A nanobody on a universal stress protein, one replacement at a time

The target is a universal stress protein, shown here as a sequence that may be a single domain of it.

Target sequence: MARSILVAHDDSSHAQAALEYALETFPDARIVLFHAIDPFAVTADESELPPLTESWLEEQRADAAELFEEAREAVVDEDVTIETDTAVGSPPQTILGYVEDSEIDQIVLGGRGRSAGPSSEFRLGSTAELVVRRANVPVIVVR

Starting nanobody, numbered sequentially along the chain shown: QVQLQESGGGLVQAGGSLRLSCAASGNTYRYNVMGWYRQAPGKEREFVAAINDGGRTYYADSVKGRFTISRDNAKNTVYLQMNSLKPEDTAVYYCASELGAYWGQGTQVTVSS

Computed backbone of the complex, before any changes:
């Protein structure tokens, strides 16, 4: 039975490297490319949240679909199948919850996210750190 | 699959209180952000309140200070405590997960003057 692998994607170069690694390393696997939509993330001012309307969510989903399409177009091997999914919530919580409720055998994600600081190249991003600490399946962090 | 079931609606006089409940079952990763929306006759459905799995809350300006959203993660249940109700609060109230990706059937709240 083919392995099912969740690849977390946050629109960063590390996220695309994670996808490419998973495809190269597990060519027969079912790949789920996953993106978290977090309405409570700090995007501008910490005291200001998006309007949380249905139209805002539809826009976020359209943005995610565009990210997924760009990720697929960057993949050279057209014979691979990449499933996509989103969930609403913080990235580590949505990733961990998805794995618990789905038949995911392994997680692949980038070691640093979009907001990686100027500090040490040895630091994991907060999503990777939490997922590594909490996941009940193997986790590959792609640097 | 997500299933959401609201309860607690009804008829109440202005100034009164009601507590709505929403029981969720099915895919738990869809419950990280839960909320309430409402739709008055002839109007678009509007946001009321949301809560994430860590307990952070957000309210529409029209209900701040009067409504309180809360959750019990052990029971997968979200609550909306509605105090100081006004006739303008009359609507069908919908529980939602993921900001409206999944809806309950709605519960009627009617506030009489």
């Amino acid at each position: 039975m083919a392995r099912s692998i969740l690849v977390a994607h946050d629109d960063s170069s590390h996220a695309q490297a994670a996808l490419e690694y998973a495809l190269e390393t597990f060519p027969d696997a079912r790949i789920v490319l996953f993106h978290a939509i977090d309405p409570f993330a700090v995007t501008a001012d910490e005291s200001e949240l998006p309007p949380l309307t249905e139209s805002w969510l539809e826009e976020q989903r359209a943005d995610a679909a565009e990210l997924f399409e760009e990720a697929r177009e960057a993949v050279v091997d057209e014979d691979v199948t990449i499933e996509t999914d989103t969930a609403v919530g913080s990235p580590p919580q949505t990733i961990l919850g998805y794995v618990e409720d789905s038949e995911i055998d392994q997680i692949v994600l980038g070691g640093r996210g979009r907001s990686a600081g100027p500090s040490s190249e040895f630091r994991l991003g907060s999503t990777a750190e939490l997922v590594v600490r909490r996941a009940n399946v193997p986790v590959i962090v792609v640097r | 699959q997500v299933q959401l079931q609201e309860s607690g609606g009804g008829l109440v006089q202005a100034g009164g209180s009601l507590r709505l409940s929403c029981a969720a079952s099915g895919n738990t990763y869809r419950y990280n952000v839960m909320g309430w929306y409402r739709q008055a006759p002839g109007k678009e459905r509007e946001f009321v309140a949301a809560i994430n799995d860590g307990g952070r809350t957000y309210y529409a300006d029209s209900v701040k200070g009067r409504f309180t959203i809360s959750r019990d993660n052990a029971k997968n249940t979200v609550y909306l405590q509605m105090n100081s109700l006004k006739p303008e609060d009359t609507a069908v109230y919908y529980c939602a997960s993921e900001l409206g990706a999944y809806w309950g059937q709605g519960t009627q709240v009617t506030v009489s003057s």

The structures and the effects on binding described below all come from a structure prediction model's view of the interface; none of them was measured.

The first candidate carries L99F. In the working design, which for now is the starting nanobody, L99 sits in CDR3, the third binding loop, and packs against the target's P39, L52, W56 and L57. Can a larger, aromatic side chain serve the same greasy patch?

Result: L99F is expected to reduce affinity, so the working design stays as it is. F99 still packs on P39, L52 and W56, but trades L57 for V88, and the binder's R45 loses its salt bridge with the target's E54. The likely reason is size: phenylalanine is bulkier than leucine and may not fit without disturbing its neighbours.

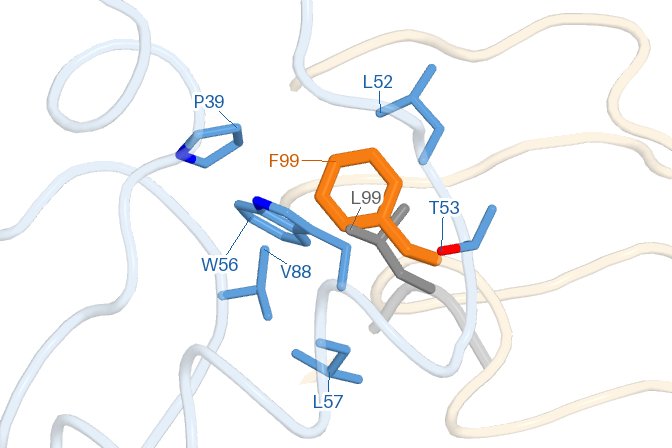
L99F in close-up, with the old side chain in gray, the new one in orange and target residues including P39, L52, W56, L57 and V88 in blue. Dashes in these pictures mark polar contacts in a single prediction; a bond that most other predictions lack is treated as absent in the text.

Next comes T28W, in CDR1. T28 hydrogen-bonds to the target's D101 through both its backbone and its side chain. What happens when a small polar residue gives way to a large aromatic one?

Result: T28W is expected to leave affinity about where it was, and it is not carried forward. W28 gives up both bonds and packs on G97 instead, while the binder's N27 picks up a hydrogen bond to D101. The new contacts may roughly offset the lost ones.

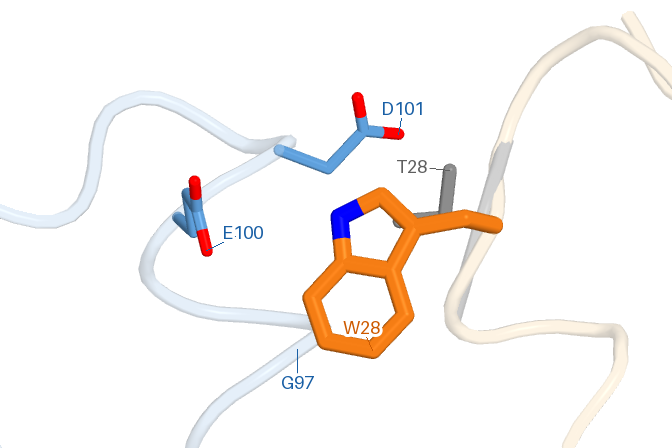
T28W in close-up, with target residues G97, E100 and D101.

The next candidate makes two replacements, V33A and E98W. V33, in CDR1, packs on the target's P39, F40 and V88. E98, in CDR3, packs on A87 and V88, and its side chain hydrogen-bonds to the backbone of V88. Can the interface do with less bulk at one position and an uncharged aromatic at the other?

Result: the pair is expected to reduce affinity sharply, and the working design stands. The model places neither new residue with confidence, so there are no new contacts to interpret. Alanine offers less greasy surface than valine, and tryptophan lacks glutamate's charge; either change could be to blame, and this candidate cannot separate them.

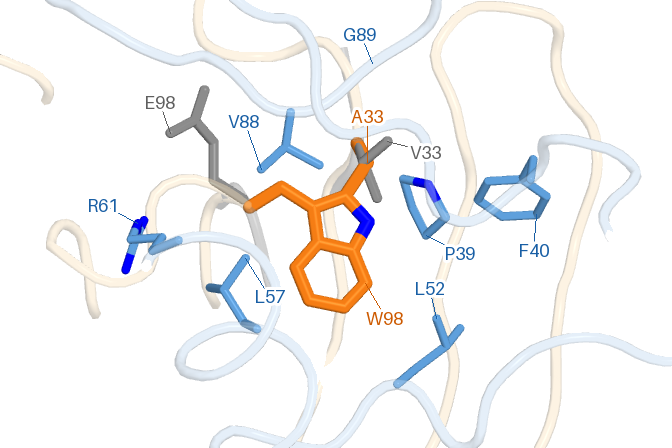
V33A and E98W laid onto the earlier design's pose, with target residues including P39, F40, L52 and V88.

Now consider N27H with N32S, both in CDR1. N27 makes only slight contact with D101, and N32 lies near V88, G89, Q93 and T94 without a firm hold on any of them. Does changing two loosely engaged residues matter?

Result: no real change in affinity is expected, and the working design is kept. H27 still only grazes D101, and S32 is as loosely placed as N32 was. With little contact before or after, there was probably little to lose.

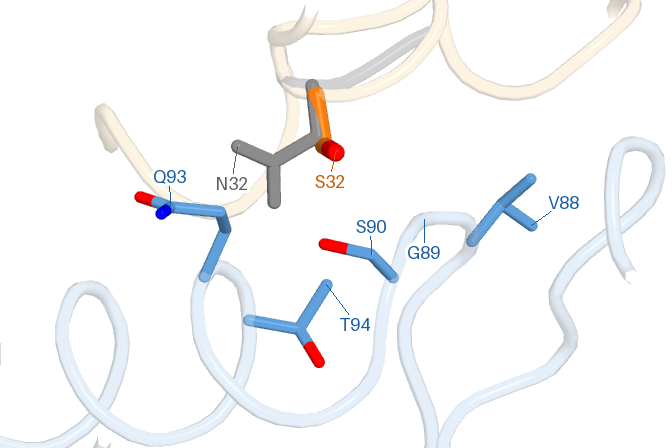
N32S in close-up, with target residues V88, G89, S90, Q93 and T94.

What if a side chain is removed altogether? N52G does this in CDR2, where N52 packs on the target's F40.

Result: affinity is expected to hold steady, and the replacement is not adopted. G52 keeps only a faint touch on F40, but the neighbouring D53 gains hydrogen bonds to S90, to its side chain and its backbone. Those may make up for the lost packing.

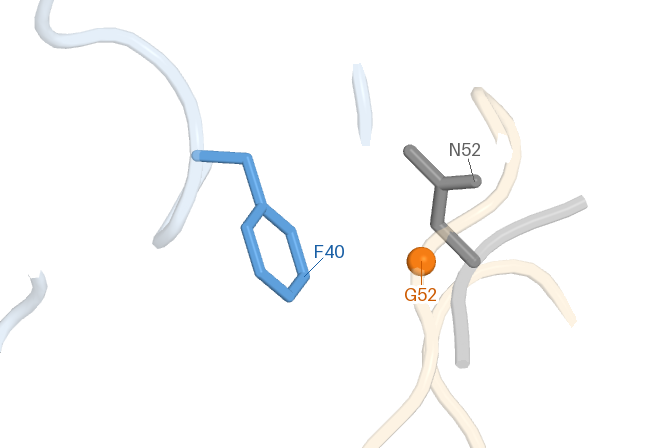
N52G in close-up, with target residue F40.

The following candidate pairs N32Y with T57S. N32 is the loosely placed CDR1 residue near Q93 and T94; T57, in CDR2, just brushes F40. Would a large aromatic at 32 find something to hold?

Result: it does, yet the candidate is expected to reduce affinity and is set aside. Y32 packs on Q93 and T94 and hydrogen-bonds to the backbone of Q93, while S57 brushes F40 just as T57 did. The contacts do not explain the drop.

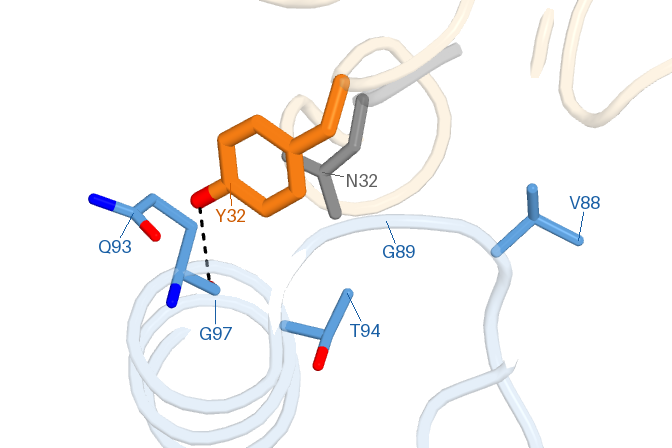
N32Y in close-up, with target residues V88, G89, Q93, T94 and G97.

Does N32Y fare differently in other company? Here it is joined by D53E in CDR2, where D53 packs on the target's Q93. The replacement keeps the negative charge on a longer side chain.

Result: affinity is expected to stay about the same, and the working design is unchanged. Y32 again packs on Q93 and T94, now reaching G97 too, and keeps its bond to the backbone of Q93. E53 still packs on Q93 and adds a hydrogen bond to S90. Even with these extra contacts, no gain is predicted.

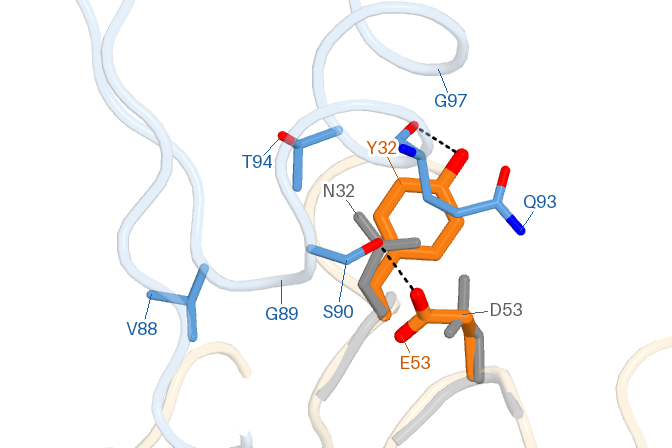
N32Y and D53E in close-up, with target residues including S90, Q93, T94 and G97.

Position 32 comes up again with N32H, this time alongside A101S in CDR3. N32 is still only loosely engaged, and A101 lies lightly against the target's L57 and R61. What might two modest polar side chains do here?

Result: together they are expected to enhance affinity, and both enter the working design. H32 packs on Q93 and T94 and hydrogen-bonds to the backbone of Q93; S101 hydrogen-bonds to R61. Tyrosine made similar contacts at 32 without a predicted gain, so the serine may well contribute, but the two effects are not separated.

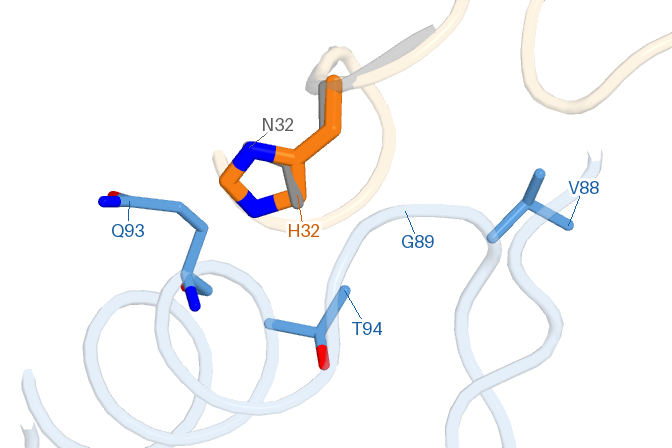
N32H in close-up, with target residues V88, G89, Q93 and T94.

Can E98 be replaced by tryptophan if V33 is left alone? This candidate combines E98W with G100E, both in CDR3. E98 holds the backbone of V88 and packs on A87 and V88, while G100 barely meets L57.

Result: affinity is expected to fall steeply, and the working design stays. Again neither new residue is placed with confidence. Losing glutamate's charge at 98 is a plausible cause, although the charge added at 100 could also matter.

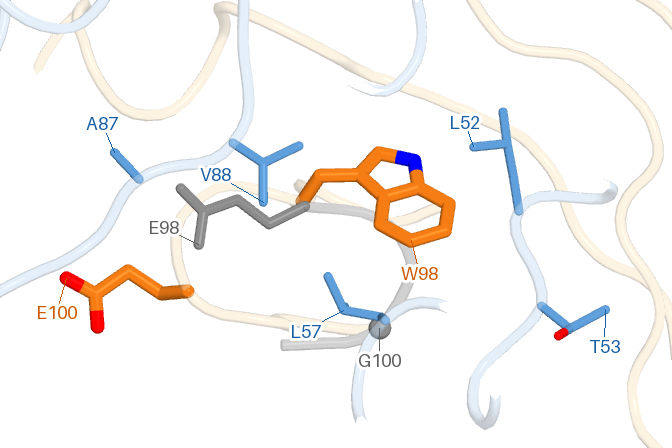
E98W and G100E in close-up, with target residues L52, T53, L57, A87 and V88.

T57V swaps a polar residue for a greasy one of similar size. T57, in CDR2, only brushes the target's F40. Is that enough for the swap to register?

Result: it is expected to make no appreciable difference to affinity, and T57 remains. V57 touches F40 just as lightly, which suggests that this position sits too far out for polarity to count for much.

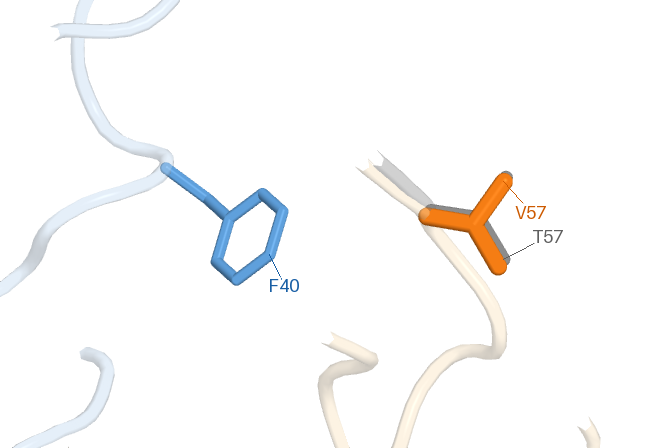
T57V in close-up, with target residue F40.

Y58, in CDR2, is a large aromatic that packs on F40 and L52 of the target. What follows if Y58G takes it down to no side chain at all?

Result: Y58G is expected to enhance affinity, and it joins the working design. G58 keeps only slight contact with F40 and L49. The contacts alone would suggest a loss, so they do not explain the gain; one possibility is that the bulky tyrosine was not well accommodated.

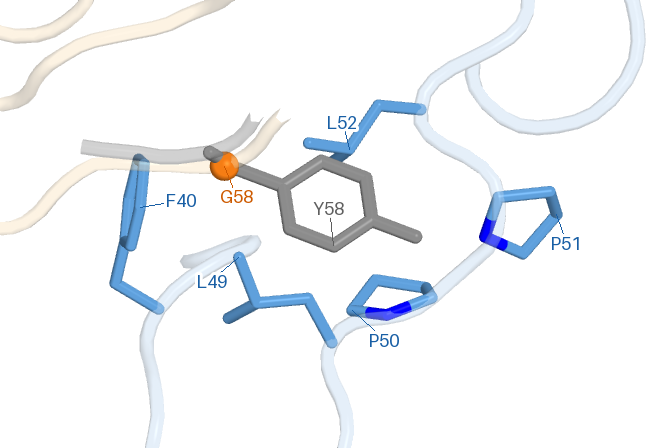
Y58G in close-up, with target residues F40, L49, P50, P51 and L52.

The next candidate makes two small changes, I51L in CDR2 and G100A in CDR3. I51 grazes F40, and G100 grazes L57. Do such conservative replacements shift anything?

Result: affinity is expected to be much the same, and neither is kept. L51 still grazes F40, and A100 now packs on E54. Elsewhere, T28's backbone bond to D101 and R30's salt bridge with D85 disappear. Why those losses cost nothing in the prediction is not clear from the contacts.

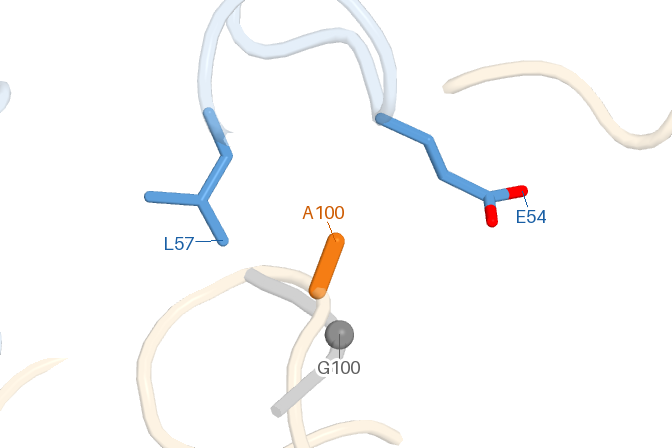
G100A in close-up, with target residues E54 and L57.

How much does V33 depend on being greasy? V33S tests a small polar residue where valine packs on P39, F40 and V88. It arrives with S101I, which replaces the serine that hydrogen-bonds to R61.

Result: the pair is expected to reduce affinity severely, and the working design holds. Neither new residue is confidently placed. Serine is a poor match for the greasy P39, F40 and V88, and isoleucine cannot make a side-chain hydrogen bond to R61, so both changes are suspects.

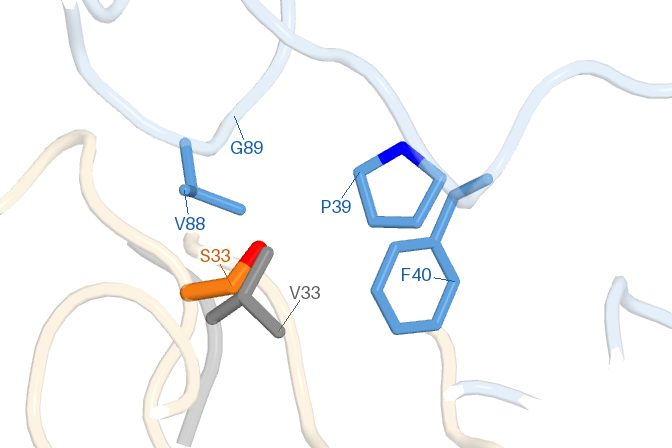
V33S in close-up, with target residues P39, F40, V88 and G89.

E98L now changes position 98 by itself. E98 packs on A87 and V88, and its side chain bonds to the backbone of V88. Could leucine, greasy and uncharged, do better against the same strand?

Result: E98L is expected to cut affinity heavily and is not adopted. L98 packs on L52 and V88 and forms a backbone-to-backbone hydrogen bond with V88, but the whole binding pose shifts, and Y29 loses its packing on G97 and Y98. Leucine cannot replace the polar, charged side chain, which is the likely root of the trouble.

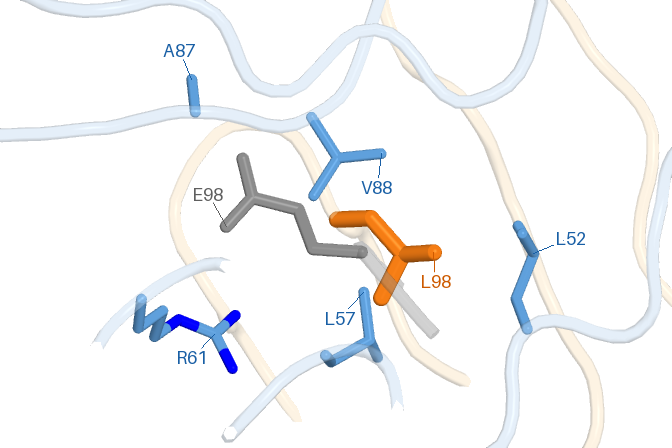
E98L in close-up, with target residues L52, L57, R61, A87 and V88.

Back at L99, which packs on P39, L52 and W56 in the working design, what does L99S do by offering a small polar side chain?

Result: a large drop in affinity is expected, and L99 stays. S99 is left with only faint contacts across the patch, and the binder's D61 comes close to the target's E48, which has the same charge. Serine probably offers too little greasy surface here.

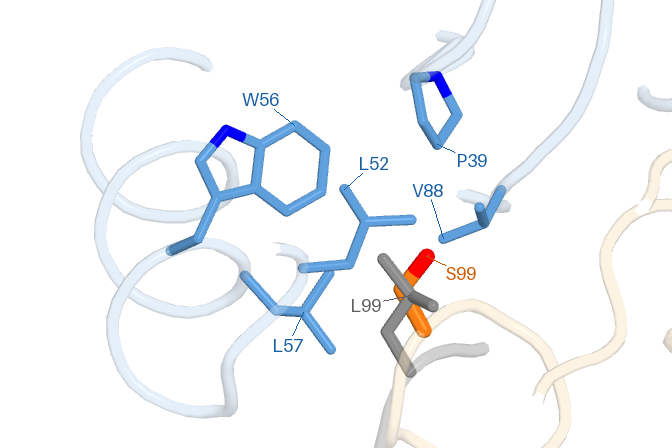
L99S in close-up, with target residues P39, L52, W56, L57 and V88.

The next candidate joins R30H in CDR1 with G58N in CDR2. R30 forms a salt bridge with D85 and hydrogen-bonds to the backbone of T86; G58 has only slight contact with F40 and L49. Does restoring a side chain at 58 pay while the arginine is changed?

Result: the pair is expected to reduce affinity, and neither is kept. N58 packs on F40 and L52 and bonds to the backbone of P50, but H30 merely grazes D101, and both of T28's bonds to D101 are lost. The missing salt bridge is a reasonable suspect, though the two replacements are not separated.

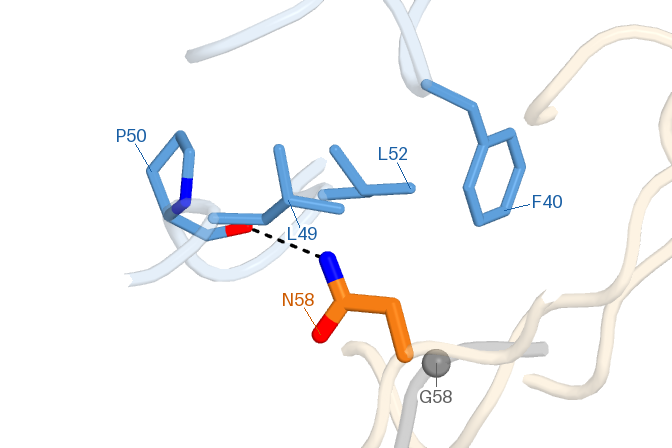
G58N in close-up, with target residues F40, L49, P50 and L52.

What about L99P, which stays nonpolar but changes shape? L99 still packs on P39, L52 and W56.

Result: L99P is expected to reduce affinity, and the working design remains. P99 has only light contact with L57 and R61, so the packing is gone. Being nonpolar is apparently not enough; the side chain must also reach the patch.

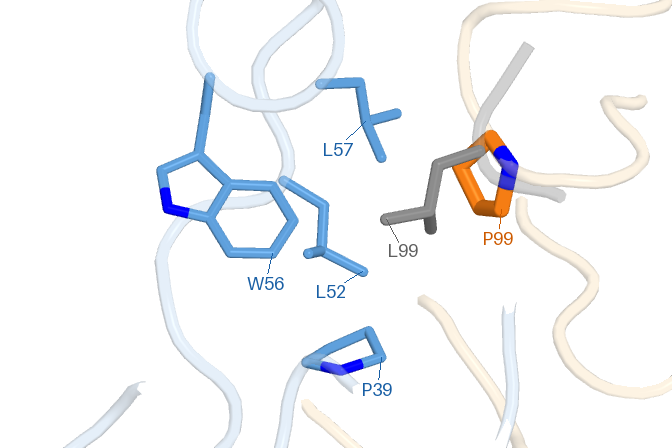
L99P in close-up, with target residues P39, L52, W56 and L57.

Finally, T28S and H32L come together in CDR1. T28 bonds to D101 through backbone and side chain, and H32 packs on Q93 and T94. Can one position shrink slightly while the other gives up its polarity?

Result: the pair is expected to enhance affinity, and both replacements are carried forward. S28 keeps only the backbone bond to D101, L32 still packs on Q93 and T94, and packing on A87 passes from E98 to Y29. These shifts are too small to explain the gain or to say which replacement brings it.

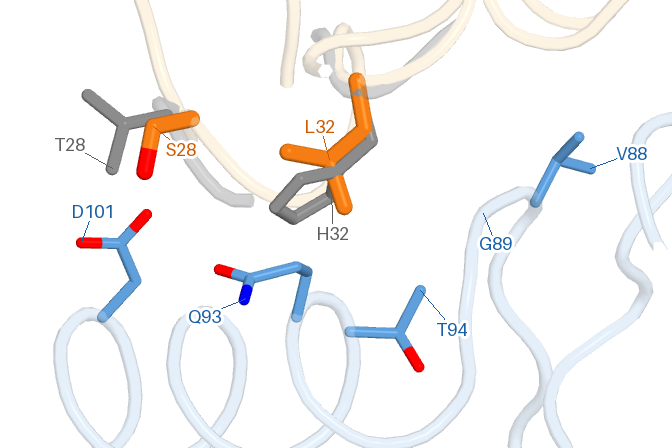
T28S and H32L in close-up, with target residues V88, G89, Q93, T94 and D101.

This is the best design overall, expected to bind far more strongly than the starting nanobody. It differs by T28S, N32L, Y58G and A101S.

Final design: QVQLQESGGGLVQAGGSLRLSCAASGNSYRYLVMGWYRQAPGKEREFVAAINDGGRTGYADSVKGRFTISRDNAKNTVYLQMNSLKPEDTAVYYCASELGSYWGQGTQVTVSS

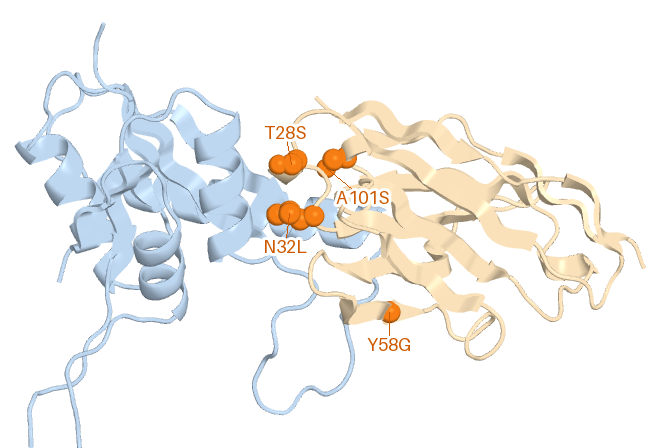
The whole final complex, with the target in pale blue, the binder in pale orange and the side chains that differ from the start as orange spheres.

What does this target want from a binder? The predictions favor leucine at 99, a greasy side chain that reaches P39, L52, W56 and L57; phenylalanine, proline and serine all fare worse, serine most of all. They favor glutamate at 98, bonded to the backbone of V88. Leucine alone fails there, and tryptophan fails in both of its pairings. Valine at 33 looks valuable against P39, F40 and V88, but alanine and serine were tried only beside other changes.

Position 32 faces Q93 and T94. Leucine and histidine appear in improved designs, tyrosine brings contacts without a gain, and none of these was tried alone. Serine at 101, bonded to R61, and serine at 28, bonded to D101 through its backbone, also arrived with partners. Arginine at 30 pairs sensibly with D85, though its only replacement came with another. At 58, glycine is favored over tyrosine, a reminder that more contact is not always better. Positions 52 and 57 seem tolerant.

The predictions advise against removing the charge at 98, shrinking or stiffening the side chain at 99, and filling space at 58 merely to add contacts.